Designing a minibinder against a DUF4123 protein

The target is a DUF4123 domain-containing protein from Enterobacterales, possibly a single domain of it. Its binding site spans helices, strands and loops.

Target sequence: MNRLNKIDLPTDQKEASALIKEYLFGSVSLFMSEDVTVVRPEFGASCSTYAVIDAMYKPDISIFLDAYDTEWECLWKGESQEHFELFAPYIVKVTPDTQFSEWLLESGWGKEWGIYLRSYLPLSKLTHHLRKFNQIYNEIDERWVMFRYYAPVTVKTFIPFMSASDFAEFTDGITQIISEDPEQRRLLVI

Starting binder, 65 residues: GKRRKWLDVDEESDEEGVQSILEDLVYYFQQQFPSLEAFLDHYPEVRDHEPELVRMLREQWEASQ

Predicted starting complex, target first:
Amino acid sequence: MNRLNKIDLPTDQKEASALIKEYLFGSVSLFMSEDVTVVRPEFGASCSTYAVIDAMYKPDISIFLDAYDTEWECLWKGESQEHFELFAPYIVKVTPDTQFSEWLLESGWGKEWGIYLRSYLPLSKLTHHLRKFNQIYNEIDERWVMFRYYAPVTVKTFIPFMSASDFAEFTDGITQIISEDPEQRRLLVI
Amino acid sequence: GKRRKWLDVDEESDEEGVQSILEDLVYYFQQQFPSLEAFLDHYPEVRDHEPELVRMLREQWEASQ
Repeated sequence: MNRLNKIDLPTDQKEASALIKEYLFGSVSLFMSEDVTVVRPEFGASCSTYAVIDAMYKPDISIFLDAYDTEWECLWKGESQEHFELFAPYIVKVTPDTQFSEWLLESGWGKEWGIYLRSYLPLSKLTHHLRKFNQIYNEIDERWVMFRYYAPVTVKTFIPFMSASDFAEFTDGITQIISEDPEQRRLLVI
Repeated sequence: GKRRKWLDVDEESDEEGVQSILEDLVYYFQQQFPSLEAFLDHYPEVRDHEPELVRMLREQWEASQ
């Protein structure tokens, strides 16, 4: 089963931007055959768009999230957040046709700051879910390592190949995972 | 009896989560930078404004050598 869908971007910049926005903000029914992690949509519910942005790649992201008055959370909590927030992943709800969304796409697309998620969950529920997956135990090295699901390379090379049970557990409540693949001029969608 | 595959910092001790993140960050930075000083040169905001974080990173960097 191929979980990873690769969407070529047109060379025309306006067409590419329109296609990106269609996947990020349009109907999730763009894919007739979605992955096994099908979220039960409520009638009248809208599928929100979230970005998960890695402060290791955009160090001052939280300043921008505050300045644009967005709905956001740090994915690390407590003392972990207090000590390491300069390197933490941040999740933000991205509303189309806002100053923030235009800045994010204009400034960030192609720079691999992070990834996008489509979900019917509110921010607090999605954040709670994602916080369960910050670290994974590496049995070979016998230590905890970051699970950087928010890195485009992880979306391309790891998430599609997870066991059926791990994939279902991780993607519970996540309708789509969307990543840039700038070297190949395409979108990746799981 | 299986070991936990995921470290859920939301439901675990803050101390365990802090140490786990610190170890992982230093491991990650050591793959990208040949020394702590090279790292700090790349992150002047840490070098200049985060003395406690610098101390924690240095201690962990040295411990992992």

All structures and binding effects here are model predictions, and experiments could show otherwise. Each trial makes replacements in the baseline, the best binder so far, and only an improvement is carried forward.

Trial 1. How does the W6->N, D24->A variant fare against the baseline?

Result: It is predicted to fare better and becomes the baseline. Loop residue N6 gives up tryptophan's contacts with target F133, I136, F147 and M162. In helix 1, A24 still touches target M146 but loses the hydrogen bond to its backbone. The pose shifts, bringing binder L25 against target W76 and binder Y27 to target D141 and V145, which may offset the losses.

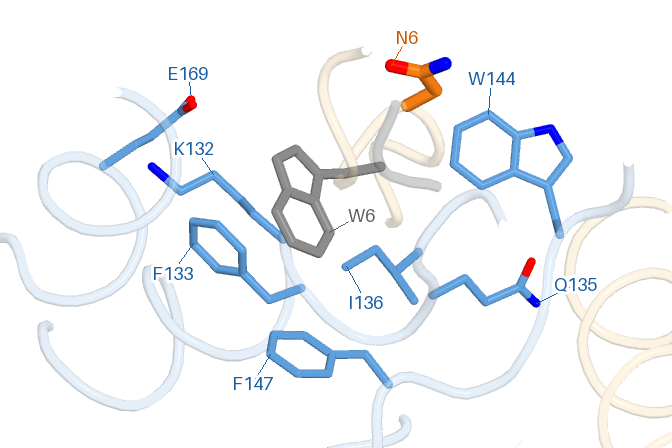
W6->N near target F133, I136 and F147, with the old side chain gray, the new one orange and target residues blue. In every panel, a dashed line is a polar contact in that particular model; only those that persist from model to model count as bonds in the text.

Trial 2. Do N6->F, E45->K and V54->A damage the interface?

Result: No, predicted binding benefits, and all three are kept. Where asparagine had no lasting contact, F6 settles against target F133, I136, F147 and M162, a greasy pocket suited to a ring. K45 in helix 3 gains a salt bridge to target D60, plausible after the charge reversal. Position 54 stays off the interface. The credit cannot be divided.

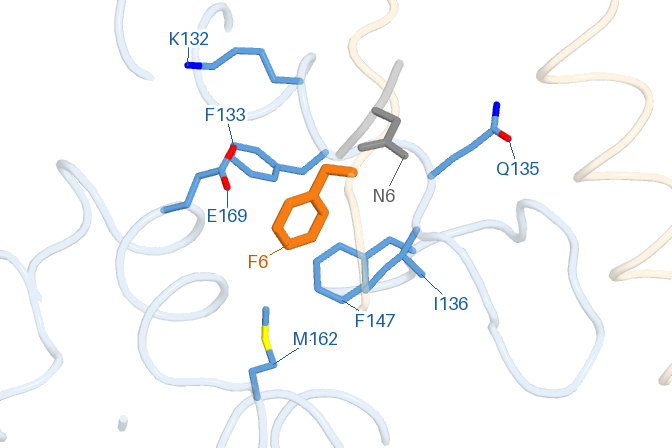
N6->F near target F133, I136, F147 and M162, with the old binder laid onto the new pose.

Trial 3. True or false: D14->N, F39->E and M56->F would outperform the baseline.

Result: False, the prediction is far worse, with no reliable pose. In the baseline, binder F39 rests on target F87, and binder M56 on target H83 and F84. A charge or a rigid ring there may disrupt packing, outweighing any relief from removing D14's charge near target E79.

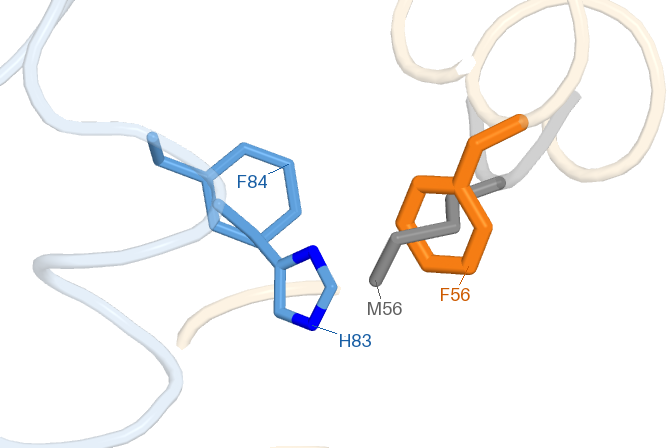
M56->F beside target H83 and F84.

Trial 4. Is the binder worse after V9->E and I21->V?

Result: No, it is expected to bind about the same. Loop residue E9 hydrogen-bonds to target H128, whereas valine only grazed the target. In helix 1, the smaller V21 retains isoleucine's contacts with target W76 and F84.

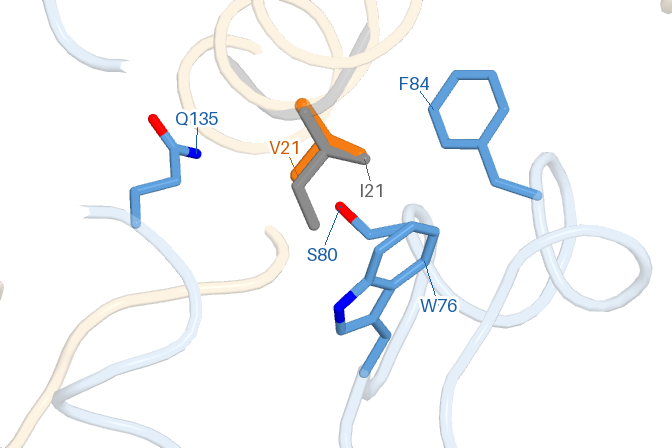
I21->V beside target W76 and F84.

Trial 5. Do K5->M, F6->Y and V9->Q weaken or strengthen the grip?

Result: Neither, the computed grip is essentially unchanged. M5 adds contact with target I136 and D166, and Q9 hydrogen-bonds to target N134. Y6 occupies phenylalanine's pocket and bonds to the backbone of target D166. These additions bring no net gain.

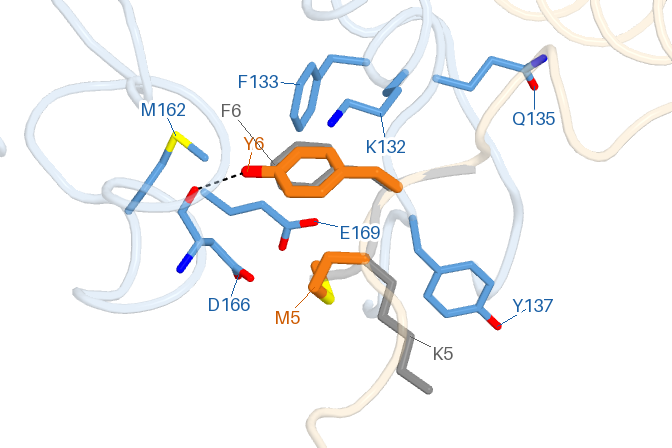
F6->Y and K5->M near target F133, Y137, M162 and D166.

Trial 6. How does the L7->M, K45->R variant compare with the baseline?

Result: It fares about equally in the prediction. Loop residue M7 lies on target Q135 and W144 as leucine did, though without the backbone hydrogen bond. R45 leaves target L86 but preserves the salt bridge to target D60, suggesting either positive side chain serves.

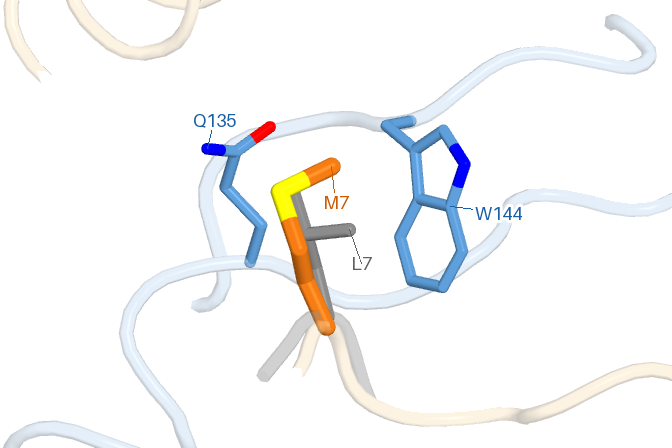
L7->M beside target Q135 and W144.

Trial 7. Do V9->E and E12->L harm the interface?

Result: No, modelled binding improves, and both join the baseline. E9 turns a glancing contact into a hydrogen bond with target N134, while loop position 12 has no stable contact before or after. Since V9->E was part of a tie in trial 4, and Q9 also reached N134 without a gain, that bond alone does not explain the improvement.

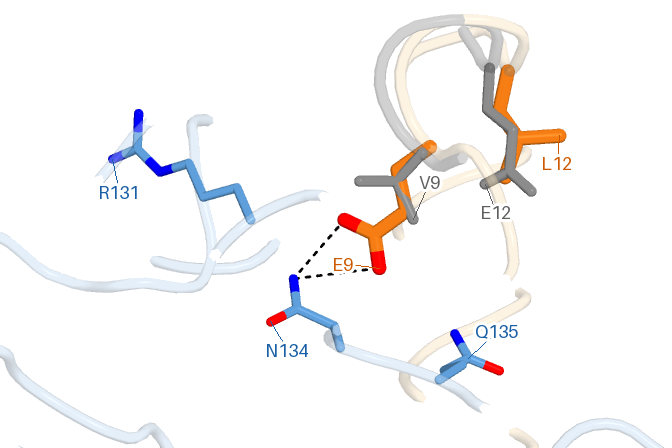
V9->E and E12->L, with target R131, N134 and Q135.

Trial 8. True or false: R4->M and E23->D would beat the baseline.

Result: False, they are predicted to tie. Arginine only brushed the target, whereas loop residue M4 reaches target I136, F158, M162 and D166. Binder F6 meanwhile loses target D166 and E169, a possible trade-off. D23 keeps the hydrogen bond to target R143, which uses the binder's backbone.

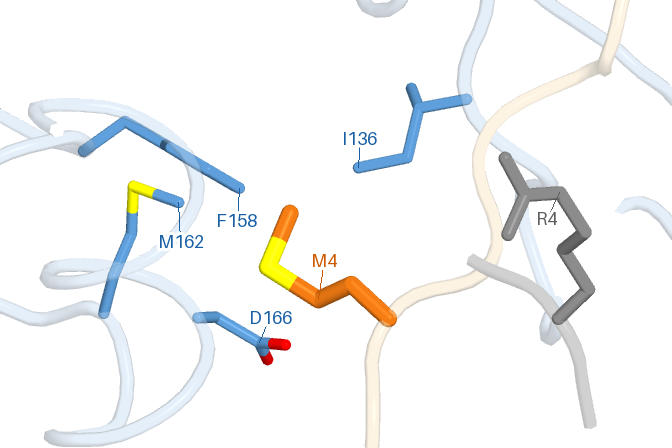
R4->M near target I136, F158, M162 and D166, with the old binder laid onto the new pose.

Trial 9. Is this a poorer binder after L7->H, A24->R and Y27->Q?

Result: Yes, it is predicted to bind worse. H7 loses leucine's packing and backbone bond with target Q135. In helix 1, Q27 loses tyrosine's hydrogen bond to target D141. Both R24 and Q27 bond to the backbone of target W144, apparently too little compensation.

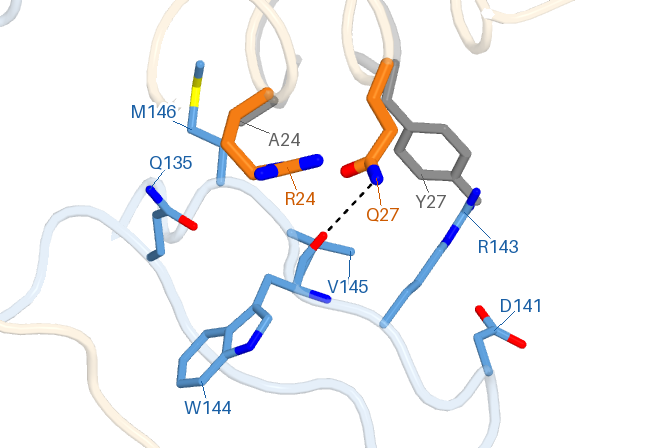
A24->R and Y27->Q near target D141, R143, W144 and V145.

Trial 10. Do L7->S, I21->V and M56->N loosen or tighten the grip?

Result: They loosen the predicted grip. S7 adds hydrogen bonds to the target backbone but leaves target W144. N56 in helix 4 abandons target H83 and F84, while V21 keeps its partners. As I21->V was tolerated earlier, lost hydrophobic contact at 7 or 56 is the likelier cause.

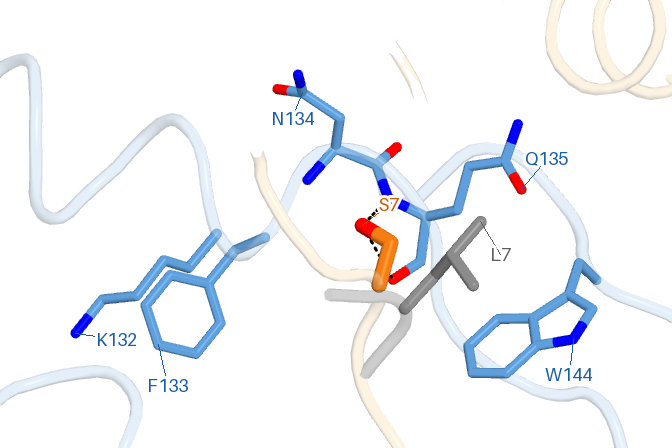
L7->S near target N134, Q135 and W144.

Trial 11. How does the G17->L, L57->I variant fare?

Result: About equally, by prediction. L17 in helix 1 reaches target K77, where glycine only skimmed target S80. I57 in helix 4 maintains leucine's hydrophobic contact with target F87.

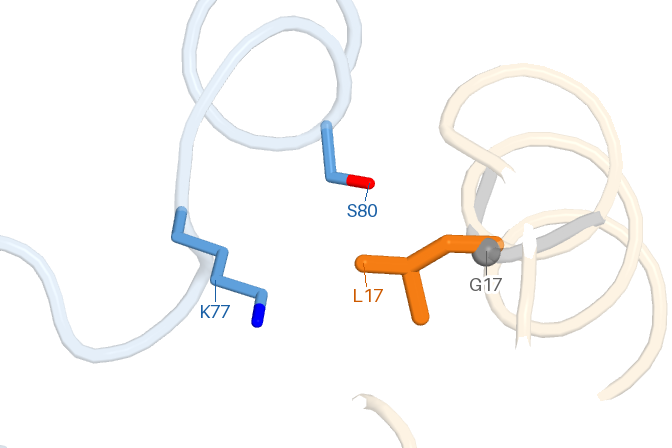
G17->L near target K77 and S80.

Trial 12. Do F6->G, L25->Y and L53->F damage the interface?

Result: Yes, predicted binding suffers greatly, and no trustworthy pose emerges. Glycine removes the ring from the pocket at target F133. Binder L25 and L53 both fit against target F84 and F87 in the baseline, so larger rings may crowd that patch. No single replacement can be blamed.

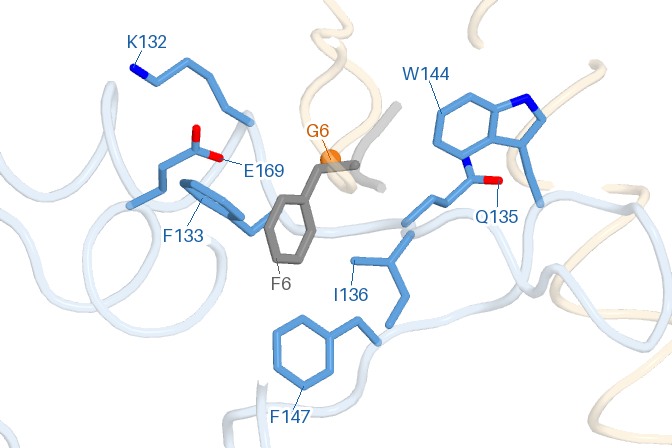
F6->G near target F133, I136 and F147.

Trial 13. True or false: K5->R, L22->N and A24->I would outperform the baseline.

Result: False, they are predicted to underperform by a wide margin. R5 keeps its backbone bond to target Y137 but trades target I136 and D166 for W144. I24 touches more of the target's strand around V145. N22 in helix 1 nearly loses target F84, making this polar substitution a plausible culprit.

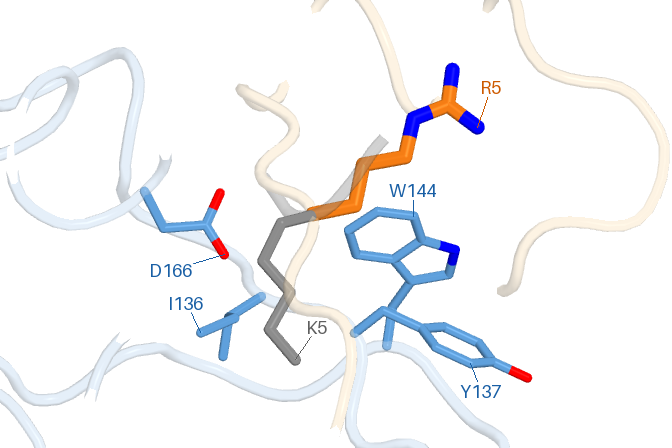
K5->R near target I136, Y137, W144 and D166.

Trial 14. Is the binder worse after I21->K and L53->Q?

Result: Yes, computed binding is worse. K21 still lies against target W76 and F84, but brings a charge to these rings. Q53 exchanges leucine's packing on target F84 and F87 for contact and a hydrogen bond with target H83. The patch seems to prefer nonpolar partners.

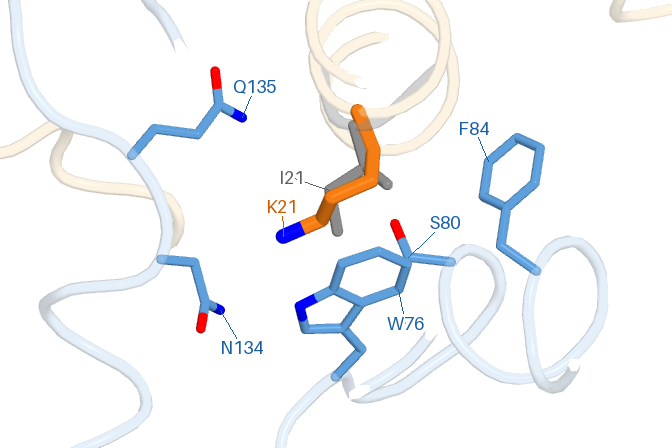
I21->K beside target W76 and F84.

Trial 15. Do F6->T and S20->R weaken or strengthen the grip?

Result: They weaken it in the prediction. T6 retains only target F133 from the ring's pocket. R20 in helix 1 loses serine's hydrogen bond to target Q135, and binder L7 loses its backbone bond there too. Either replacement could be responsible.

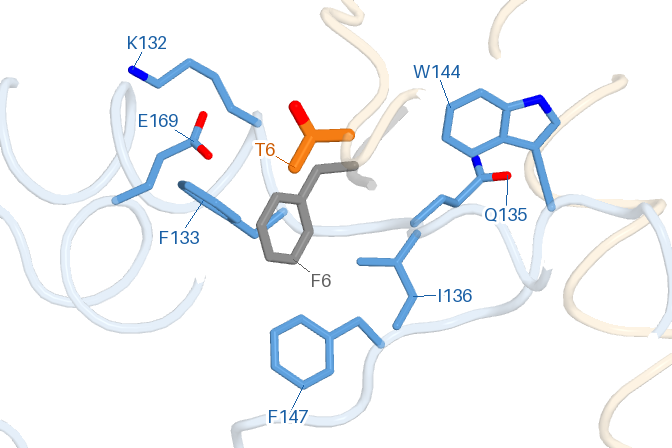
F6->T near target F133, I136 and F147.

Trial 16. How does the F6->Y, G17->A, A24->V variant compare?

Result: It is expected to fare about equally. Y6 keeps most of phenylalanine's contacts, and A17, like glycine, hardly reaches target S80. V24 extends alanine's contact to target W144 and M146 without a net benefit.

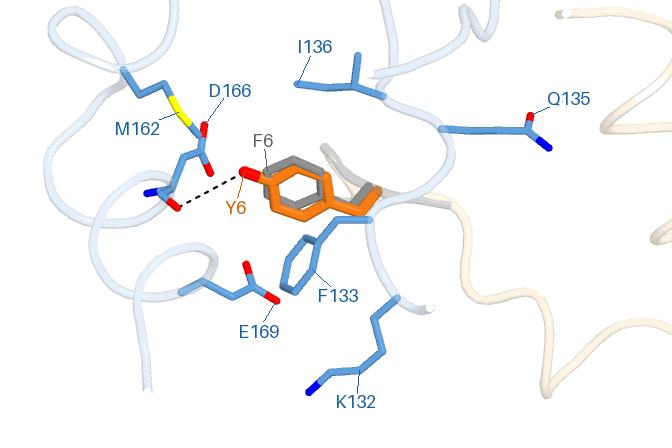
F6->Y near target F133, I136 and E169.

The best design comes from trial 7 and differs from the start by W6->F, V9->E, E12->L, D24->A, E45->K and V54->A. It is predicted to bind far better than the start, with a confidently modelled interface.

Final binder: GKRRKFLDEDELSDEEGVQSILEALVYYFQQQFPSLEAFLDHYPKVRDHEPELARMLREQWEASQ

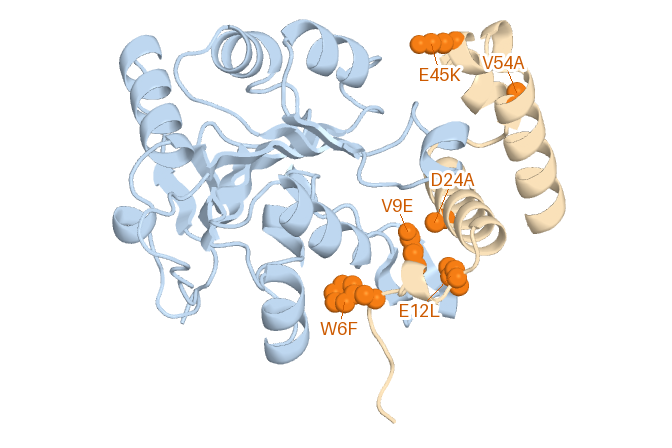
The final complex, with the target pale blue, the binder pale orange and side chains that differ from the start as orange spheres.

The predictions favor nonpolar cover for target W76, F84 and F87, supplied by binder I21, L22, L25, F29, F39, L53, M56 and L57. Valine at 21 and isoleucine at 57 appear tolerated. In the binder's opening loop, they favor phenylalanine or tyrosine at 6 for target F133, I136 and F147, although asparagine appeared in one improved design. Leucine or methionine at 7 suits target Q135 and W144, alongside backbone pairing with the target's strand.

Around these, the favored designs carry a small nonpolar residue at 24, serine at 20 for target Q135, tyrosine at 27 for target D141, and a positive charge at 45 for target D60. Because replacements came in groups, these preferences are inferences. The predictions argue against polar, charged or bulkier residues facing target F84 and F87, and against giving up hydrophobic packing for extra hydrogen bonds.